A nanobody against a Peptostreptococcus toxin 50 domain protein

The target, a bacterial toxin 50 domain-containing protein, or possibly one domain of it: MNNFNNEKRKLTQLEVRQKNRSQDQGFKIDPSKTKVRDVDVKKTKDYLIQKAINDKIEETRKYIKSDECIKKIHEGKQGKHIVGHNNYDGKSYLAEEVDPQELVDAYHGTGDYKITSPNKNWVKKEFVFGKDTMEFVVDEVIREVTPTRYFSIHYSNEGTHIVPRKGPSNGKSRGNEKS

The starting nanobody: QVQLVESGGGSVQAGGSLRLSCAASGNTLNNYLVGWFRQAPGKEREGVAALDVKNDLTYYADSVKGRFTVSLDNAKNTVYLQMNSLKPEDTALYYCAATTSWRPSRVLEAETYNYWGQGTQVTVSA

Structure prediction before any mutation:
């Protein structure tokens, strides 16, 4: 979850506007340019798909920032991620000094929604890097605890909760991919 | 209420392996946090690894991650520290420690622990 996705989406929006203006001018189809037209149609389709994704992302961010989105922490769900809570389930957890409500208040609407298709429902999760936060992830196989500043905000009609996350698997320290 | 006895220390060449044992008596370890600590001459005691037995959570100092593994044999009421790829810098007196009350962010801090063994020496030669 970084500015790279925002830069890519901004460029995509600009490209879609230019393509739509070109096509609105009603140019005739030349059969000798059919292969060029096929390439232009694919690029236009890809561009419109990306625009639809970007629009869905903006719609989601507006919803999260609105009063219709419940942002109050659900204590029972959050307890699954607090060592010592009756509901703790042995999974990733917050440091004892971290207030989950403060994380939601500071970071809601600032993250990545991992919307990659216009047809896919948003899974009601927001992925965030908390610059000055400390959380812990648990590897579910080897049970090793590792600190992290990545977390997700999980939204629901019953309330919201924070889930600590391992950072991008292709992040700066581990992958071949750049973040 | 729990007594801890370490064993398995010794001398080994760099790159070698040792397994330390922490045998507990007087109580089962099922509600304990068990930690491994080490102290080299002239240095402060430092946390190496810890095991939250109830929640099955393991913790490692950055200096030993990927080389050391903590585990429990429930039938023997014994915690192990498997030490692989040993370096001369791992030379120290190793202690096992346990507690029933702790803050989750402080599991590698010696002040967290109430019960201590007497230690076992590990020496890694170049």
């Amino acid at each position: 979850m970084n500015n790279f996705n925002n830069e890519k989406r901004k460029l995509t929006q600009l490209e879609v506007r230019q393509k739509n203006r070109s096509q609105d001018q009603g140019f005739k189809i030349d059969p000798s340019k059919t292969k060029v037209r096929d390439v232009d149609v694919k690029k236009t389709k890809d561009y419109l798909i990306q625009k639809a994704i970007n629009d869905k992302i903006e719609e989601t961010r507006k919803y999260i920032k609105s009063d219709e989105c419940i942002k109050k922490i659900h204590e029972g769900k959050q307890g699954k991620h607090i060592v010592g809570h009756n509901n703790y389930d042995g999974k990733s957890y917050l440091a004892e000094e971290v207030d989950p409500q403060e994380l939601v208040d500071a970071y809601h609407g600032t993250g990545d929604y991992k919307i990659t298709s216009p047809n896919k429902n948003w899974v009601k999760k927001e992925f965030v890097f908390g610059k000055d936060t400390m959380e812990f992830v648990v590897d579910e196989v080897i049970r090793e605890v590792t600190p992290t500043r990545y977390f997700s905000i999980h939204y629901s009609n019953e309330g919201t909760h924070i889930v600590p996350r391992k950072g991008p698997s292709n992040g700066k320290s581990r992958g071949n991919e750049k973040s | 209420q729990v007594q801890l006895v370490e064993s398995g220390g010794g001398s080994v060449q760099a790159g070698g392996s040792l397994r330390l044992s922490c045998a507990a008596s007087g109580n089962t370890l099922n509600n304990y946090l068990v930690g491994w600590f080490r102290q080299a001459p002239g240095k402060e005691r430092e946390g190496v690894a810890a095991l939250d037995v109830k929640n099955d959570l393991t913790y490692y100092a950055d200096s030993v991650k990927g080389r050391f593994t903590v585990s429990l044999d429930n039938a023997k009421n014994t915690v192990y520290l498997q030490m692989n790829s040993l370096k001369p810098e791992d030379t120290a007196l190793y202690y096992c420690a346990a507690t029933t009350s702790w803050r989750p962010s402080r599991v590698l801090e010696a002040e967290t622990y109430n019960y201590w063994g007497q230690g076992t020496q590990v020496t890694v030669s170049a």

The site has a strand portion, including F136, V138 and R143 to V145, and a loop portion, including V83, Y88, Y93 and E96. The nanobody's CDR2, residues 55 to 59 at this interface, lies along target R143 to V145, with framework Y60 against target E144. Its CDR3 residues 103 to 105 gather around target E96. Numbering is sequential along each chain, with no antibody scheme applied.

All structures and binding effects here come from computation, not from measurement. Each variant is made from and compared with the template, the best design so far.

The first variant, P104R in CDR3, scores above the starting design. Arginine keeps the proline's packing against target V83, Y93 and E96, and adds a salt bridge and a backbone hydrogen bond with E96. Pairing with that acid plausibly explains the gain, though CDR2 also adjusts: L57 picks up target Y93, while N55 loses target Y88. This becomes the template.

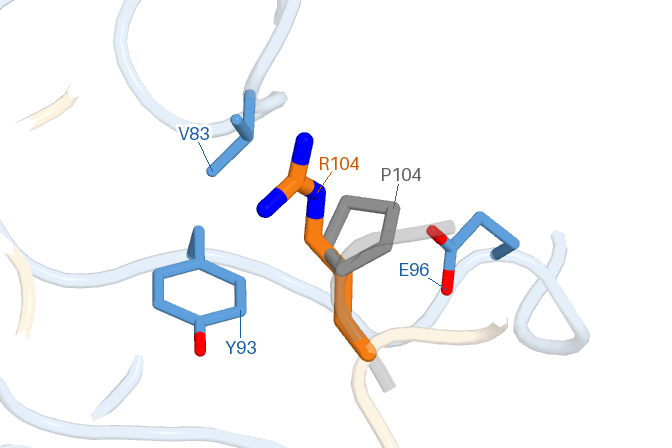
P104R beside target V83, Y93 and E96, with the old side chain gray, the new one orange and target residues blue. These views use one predicted model apiece and draw its polar contacts as dashes; the discussion ignores those that don't recur across predictions.

Together, N55I, L57W, Y59S and W102N score far below the template. The model cannot place this variant reliably, so only the old contacts can guide us. Binder L57 sits against target Y93, V138 and V145, where tryptophan may be too bulky, and serine lacks the ring that Y59 lays on V145. No one mutation can be blamed.

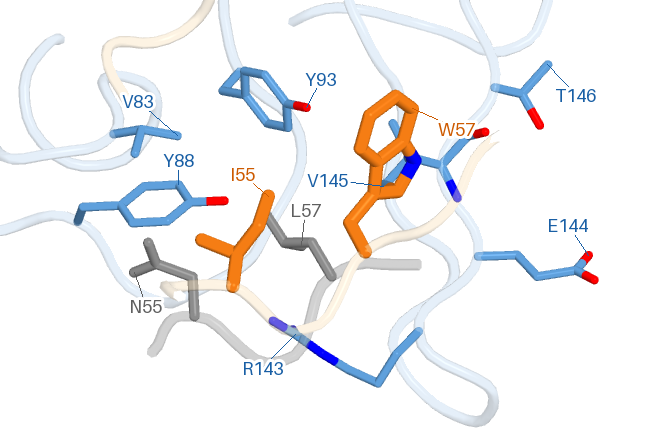
L57W and N55I with target V83, Y88, Y93 and R143 to T146.

Y59P alone also falls far below the template, with no dependable pose. The tyrosine hydrogen-bonds to target Y93 and packs on V145, bridging the loop and strand parts of the site. Proline cannot reproduce that reach, and may also distort the neighbouring backbone.

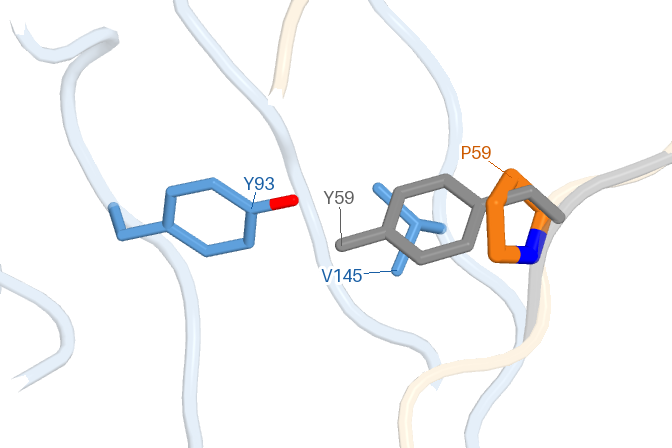
Y59P, overlaid on the template's pose, with target Y93 and V145.

The combination N55M, L57Y, T58V and W102Y scores far lower too, and its placement is uncertain. Binder W102 only grazes target E96, whereas L57 and T58 are central, with T58 pairing its backbone to target R143 and V145. Disturbing CDR2 seems the likelier cause, but the mutations are not separated.

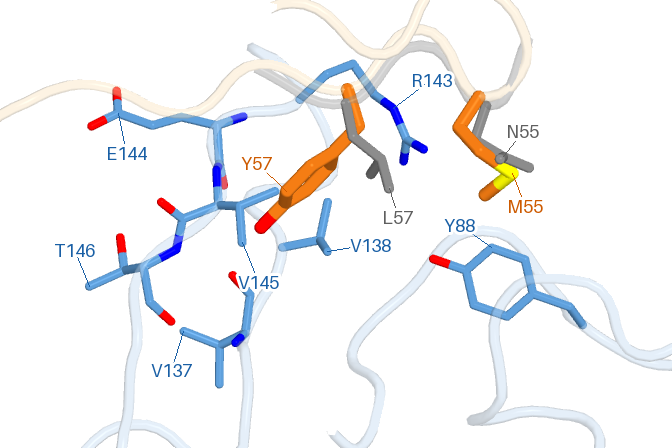
L57Y and N55M, overlaid on the template's pose, with target Y88, V138 and R143 to T146.

With Y59K, the score is far below the template's and no convincing complex emerges. Lysine is long and lacks proline's backbone restriction, so the common loss is probably the tyrosine itself: a flat ring for target V145 and a hydroxyl positioned for Y93.

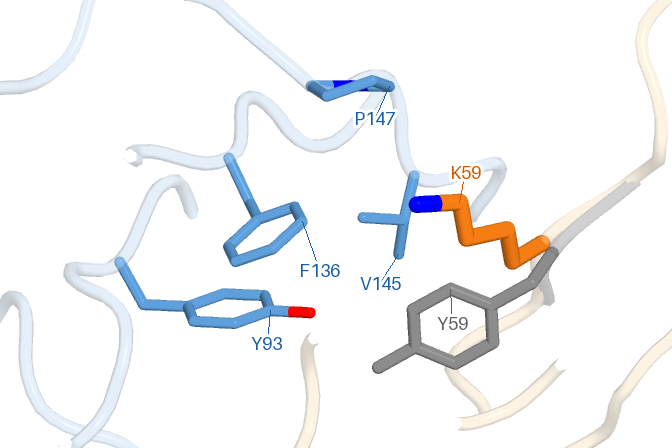
Y59K, overlaid on the template's pose, with target Y93, F136, V145 and P147.

S105F scores far below the template. At this stage the binder's serine hydrogen-bonds to target E97. Phenylalanine has no hydroxyl to offer and needs much more room, although the pose is too uncertain to demonstrate a clash.

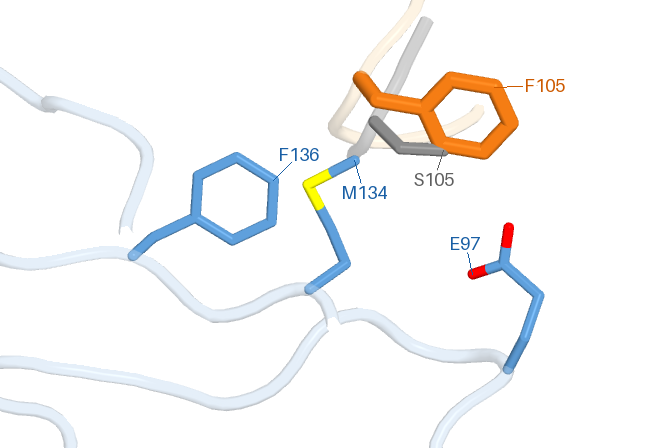
S105F near target E97, M134 and F136.

A variant carrying L57V, Y59F, R104E and S105V lands far below as well, again without a trustworthy pose. It shortens the leucine, removes the hydroxyls that bond to target Y93 and E97, and swaps the salt-bridge partner of target E96 for another acid. Any of these could be costly.

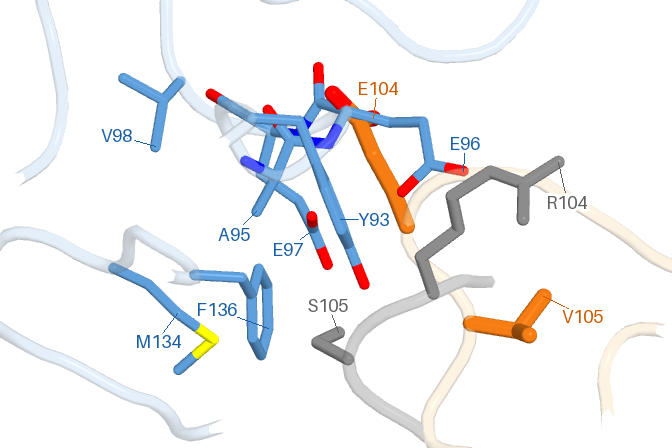
R104E and S105V, overlaid on the template's pose, with target Y93, A95 to V98 and F136.

For S105D, the result is far below the template. The serine's hydrogen bond to target E97 gives way to a close approach between negative charges, which should repel. Taken with the phenylalanine variant, this suggests a position suited to a small, uncharged side chain.

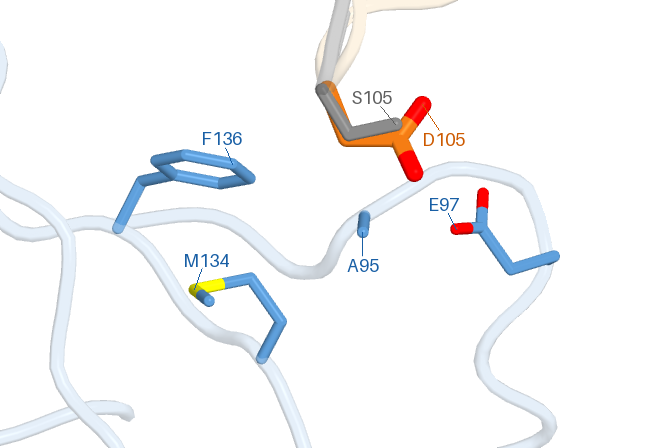
S105D with target A95, E97, M134 and F136.

T58L scores above the template and replaces it. The backbone hydrogen bonds to target R143 and V145 remain. Threonine's additional hydrogen bond to the R143 backbone goes, and leucine packs against that residue instead. Arginine has a long hydrocarbon stem beneath its charged tip, and covering it is apparently worth more than the lost polar contact.

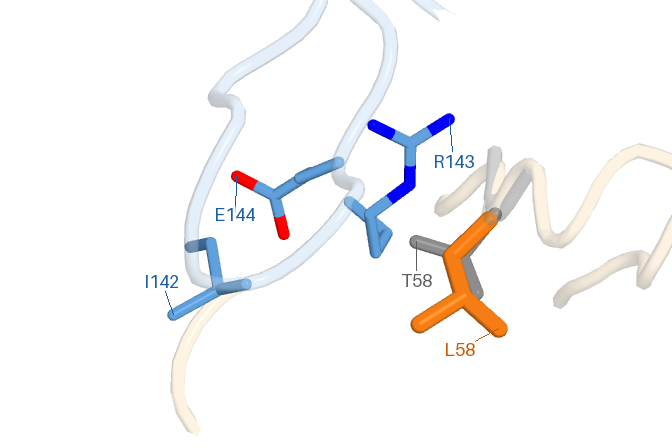
T58L beside target I142, R143 and E144.

D56E scores about level with the template, which is retained. The binder's aspartate packs on target R143 and forms a salt bridge with it; glutamate keeps only the backbone hydrogen bond. Since losing both side-chain contacts makes so little difference, this salt bridge probably contributes little.

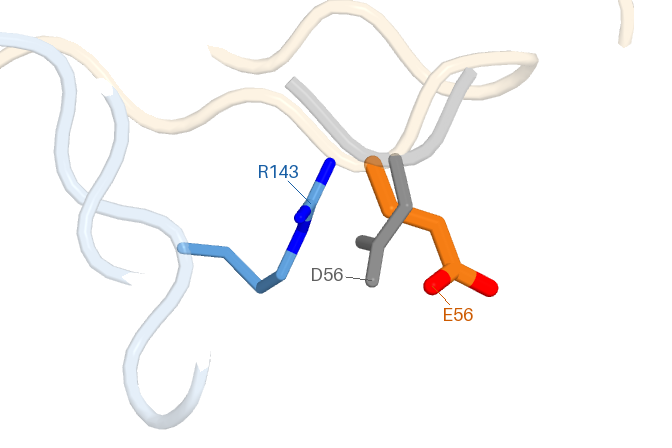
D56E next to target R143.

R103Q comes in below the template. Binder R103 now forms a salt bridge with target E97, whereas the neutral glutamine merely brushes E96. Positive charge seems useful beside this acidic loop.

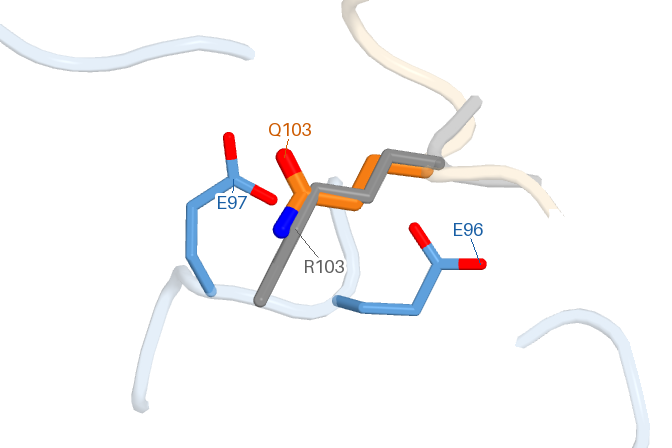
R103Q with target E96 and E97.

Combining N55S, D56P, Y59W and S105G gives a score far below the template's. No reliable pose is found. The tyrosine that bonds to target Y93 is again replaced, and proline constrains a stretch of backbone that bonds to target R143. The serine touches target E97 and F136 only lightly in this template. Individual effects cannot be disentangled.

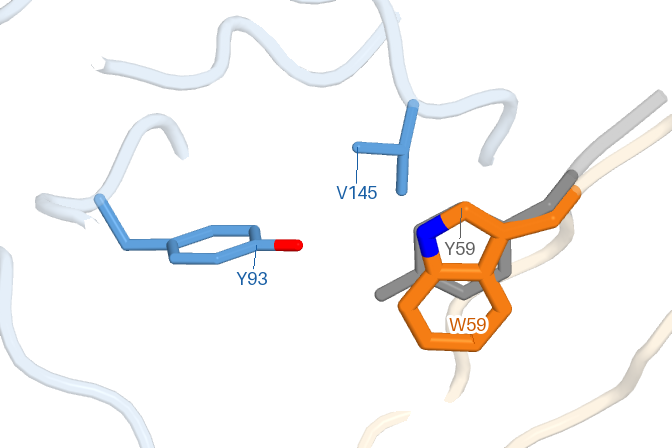
Y59W with target Y93 and V145.

R103Y scores below the template. Like glutamine, tyrosine gives up the salt bridge to target E97 and makes only slight contact with E96. That two quite different neutral side chains both lose ground points to the missing charge.

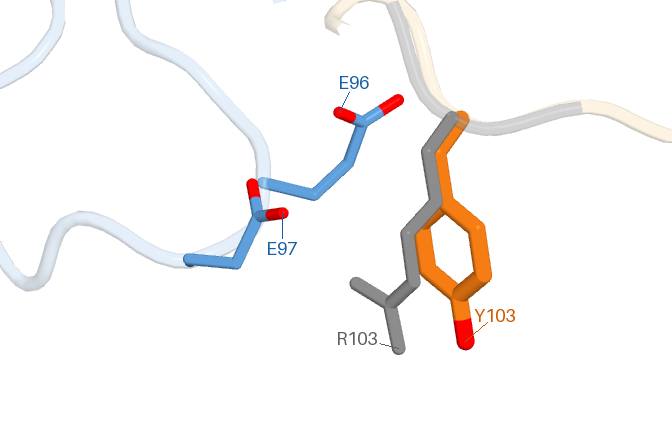
R103Y with target E96 and E97.

L58M leaves the score essentially unchanged, and leucine stays. Methionine makes the same backbone pairing with target R143 and V145 and also packs on R143. The position appears to accept hydrophobic side chains of more than one shape.

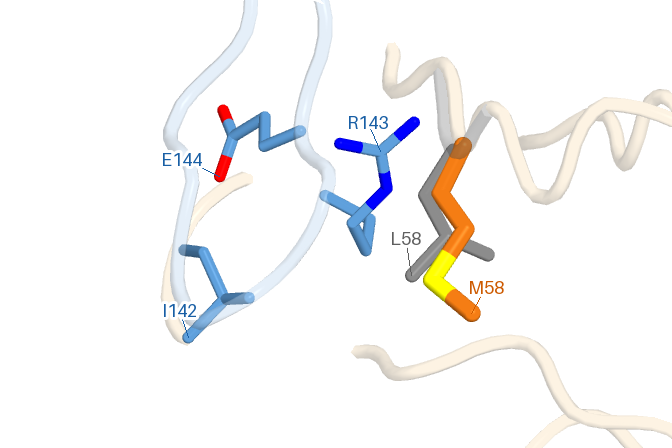
L58M beside target I142, R143 and E144.

The set N55F, L57F, R104E and S105R scores far below the template. Yet contacts are plentiful: F55 reaches target V83, F57 adds V83 and Y88, and R105 forms a salt bridge with E97. Meanwhile E104 loses the arginine's interactions with target E96 and engages Y93 and F136 instead. The charge reversal or the added bulk may be responsible, but the contacts do not settle it.

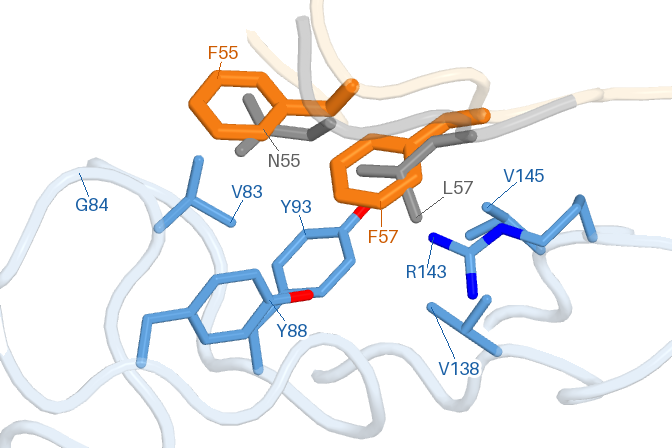
L57F and N55F with target V83, Y88, Y93, V138, R143 and V145.

On its own, L57Y scores far below the template. Tyrosine keeps target V138 and V145, gains packing on R143 and a hydrogen bond to Y88, and loses Y93. The contacts alone hardly explain so large a drop; perhaps the larger, more polar ring fits poorly in a hydrophobic space that suits leucine.

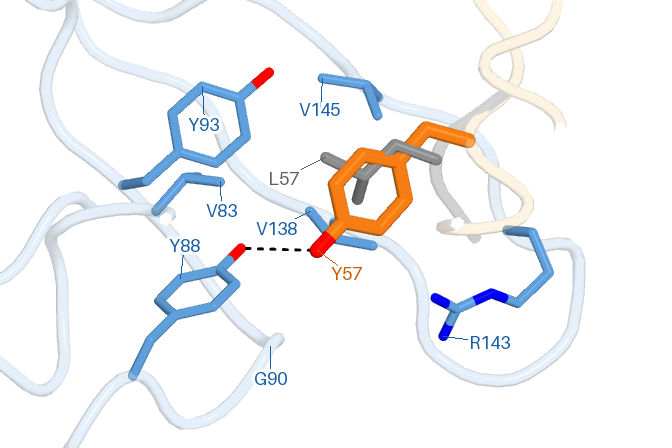
L57Y among target V83, Y88, Y93, V138, R143 and V145.

D56G, L58F, S101N and R104P together score above the template and are kept. G56 retains just the backbone hydrogen bond to target R143, F58 preserves both the strand pairing and the packing on R143, and N101 makes no lasting target contact. The restored P104 gives up the salt bridge and backbone hydrogen bond with target E96, but still packs on V83, Y93 and E96 and makes a backbone hydrogen bond to Y93.

Around these changes, binder N55 regains target Y88, L57 loses Y93, R103 packs on E96, and S105 recovers its backbone hydrogen bond to E96. No single mutation can take the credit, and the gain does not show that proline is itself preferable to arginine. It does show that the salt bridge at 104 is dispensable in this setting.

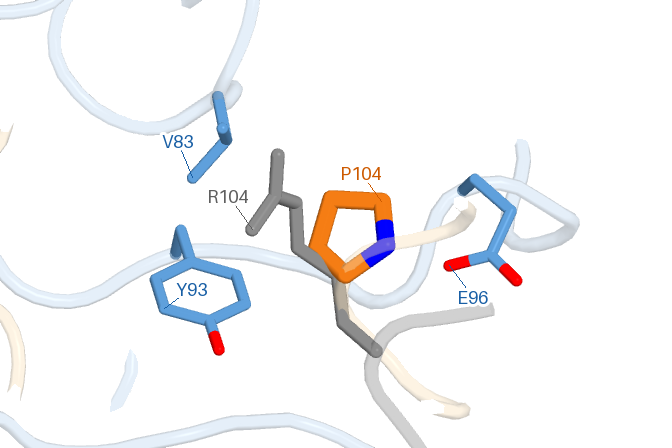
R104P beside target V83, Y93 and E96.

This last variant is the best overall. It scores far above the start, with a confidently predicted interface, and differs from it by D56G, T58F and S101N.

Its sequence: QVQLVESGGGSVQAGGSLRLSCAASGNTLNNYLVGWFRQAPGKEREGVAALDVKNGLFYYADSVKGRFTVSLDNAKNTVYLQMNSLKPEDTALYYCAATTNWRPSRVLEAETYNYWGQGTQVTVSA

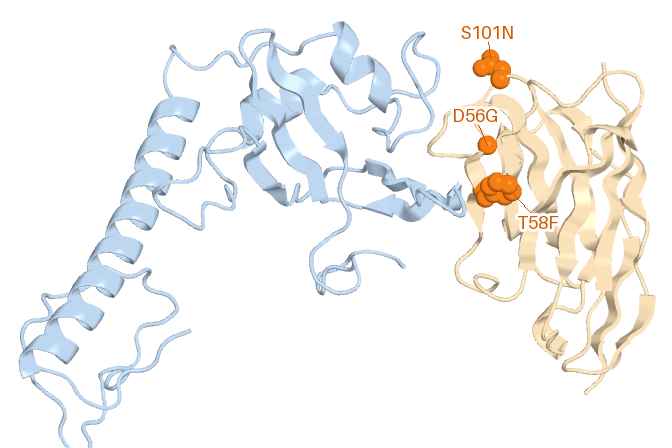
The final complex, target pale blue and binder pale orange, with side chains that differ from the start as orange spheres.

For this target, the predictions favor a CDR2 whose backbone pairs with target R143 and V145 through binder position 58, with a hydrophobic side chain there to cover R143: leucine, methionine or, in the final context, phenylalanine. On either side, they favor leucine at 57 against target V138 and V145, and tyrosine at 59 linking target V145 to Y93. Every variant replacing either scores far lower, though several carry other mutations too. Position 56 keeps its backbone bond to R143 and seems not to need a salt bridge.

In CDR3, they favor arginine at 103 near target E96 and E97, proline or arginine at 104 against V83, Y93 and E96, and a small, hydrogen-bonding serine at 105. They argue against aromatic bulk at 57 or 105, neutral replacements at 103, and acidic side chains facing the target's acidic loop, most clearly at 105.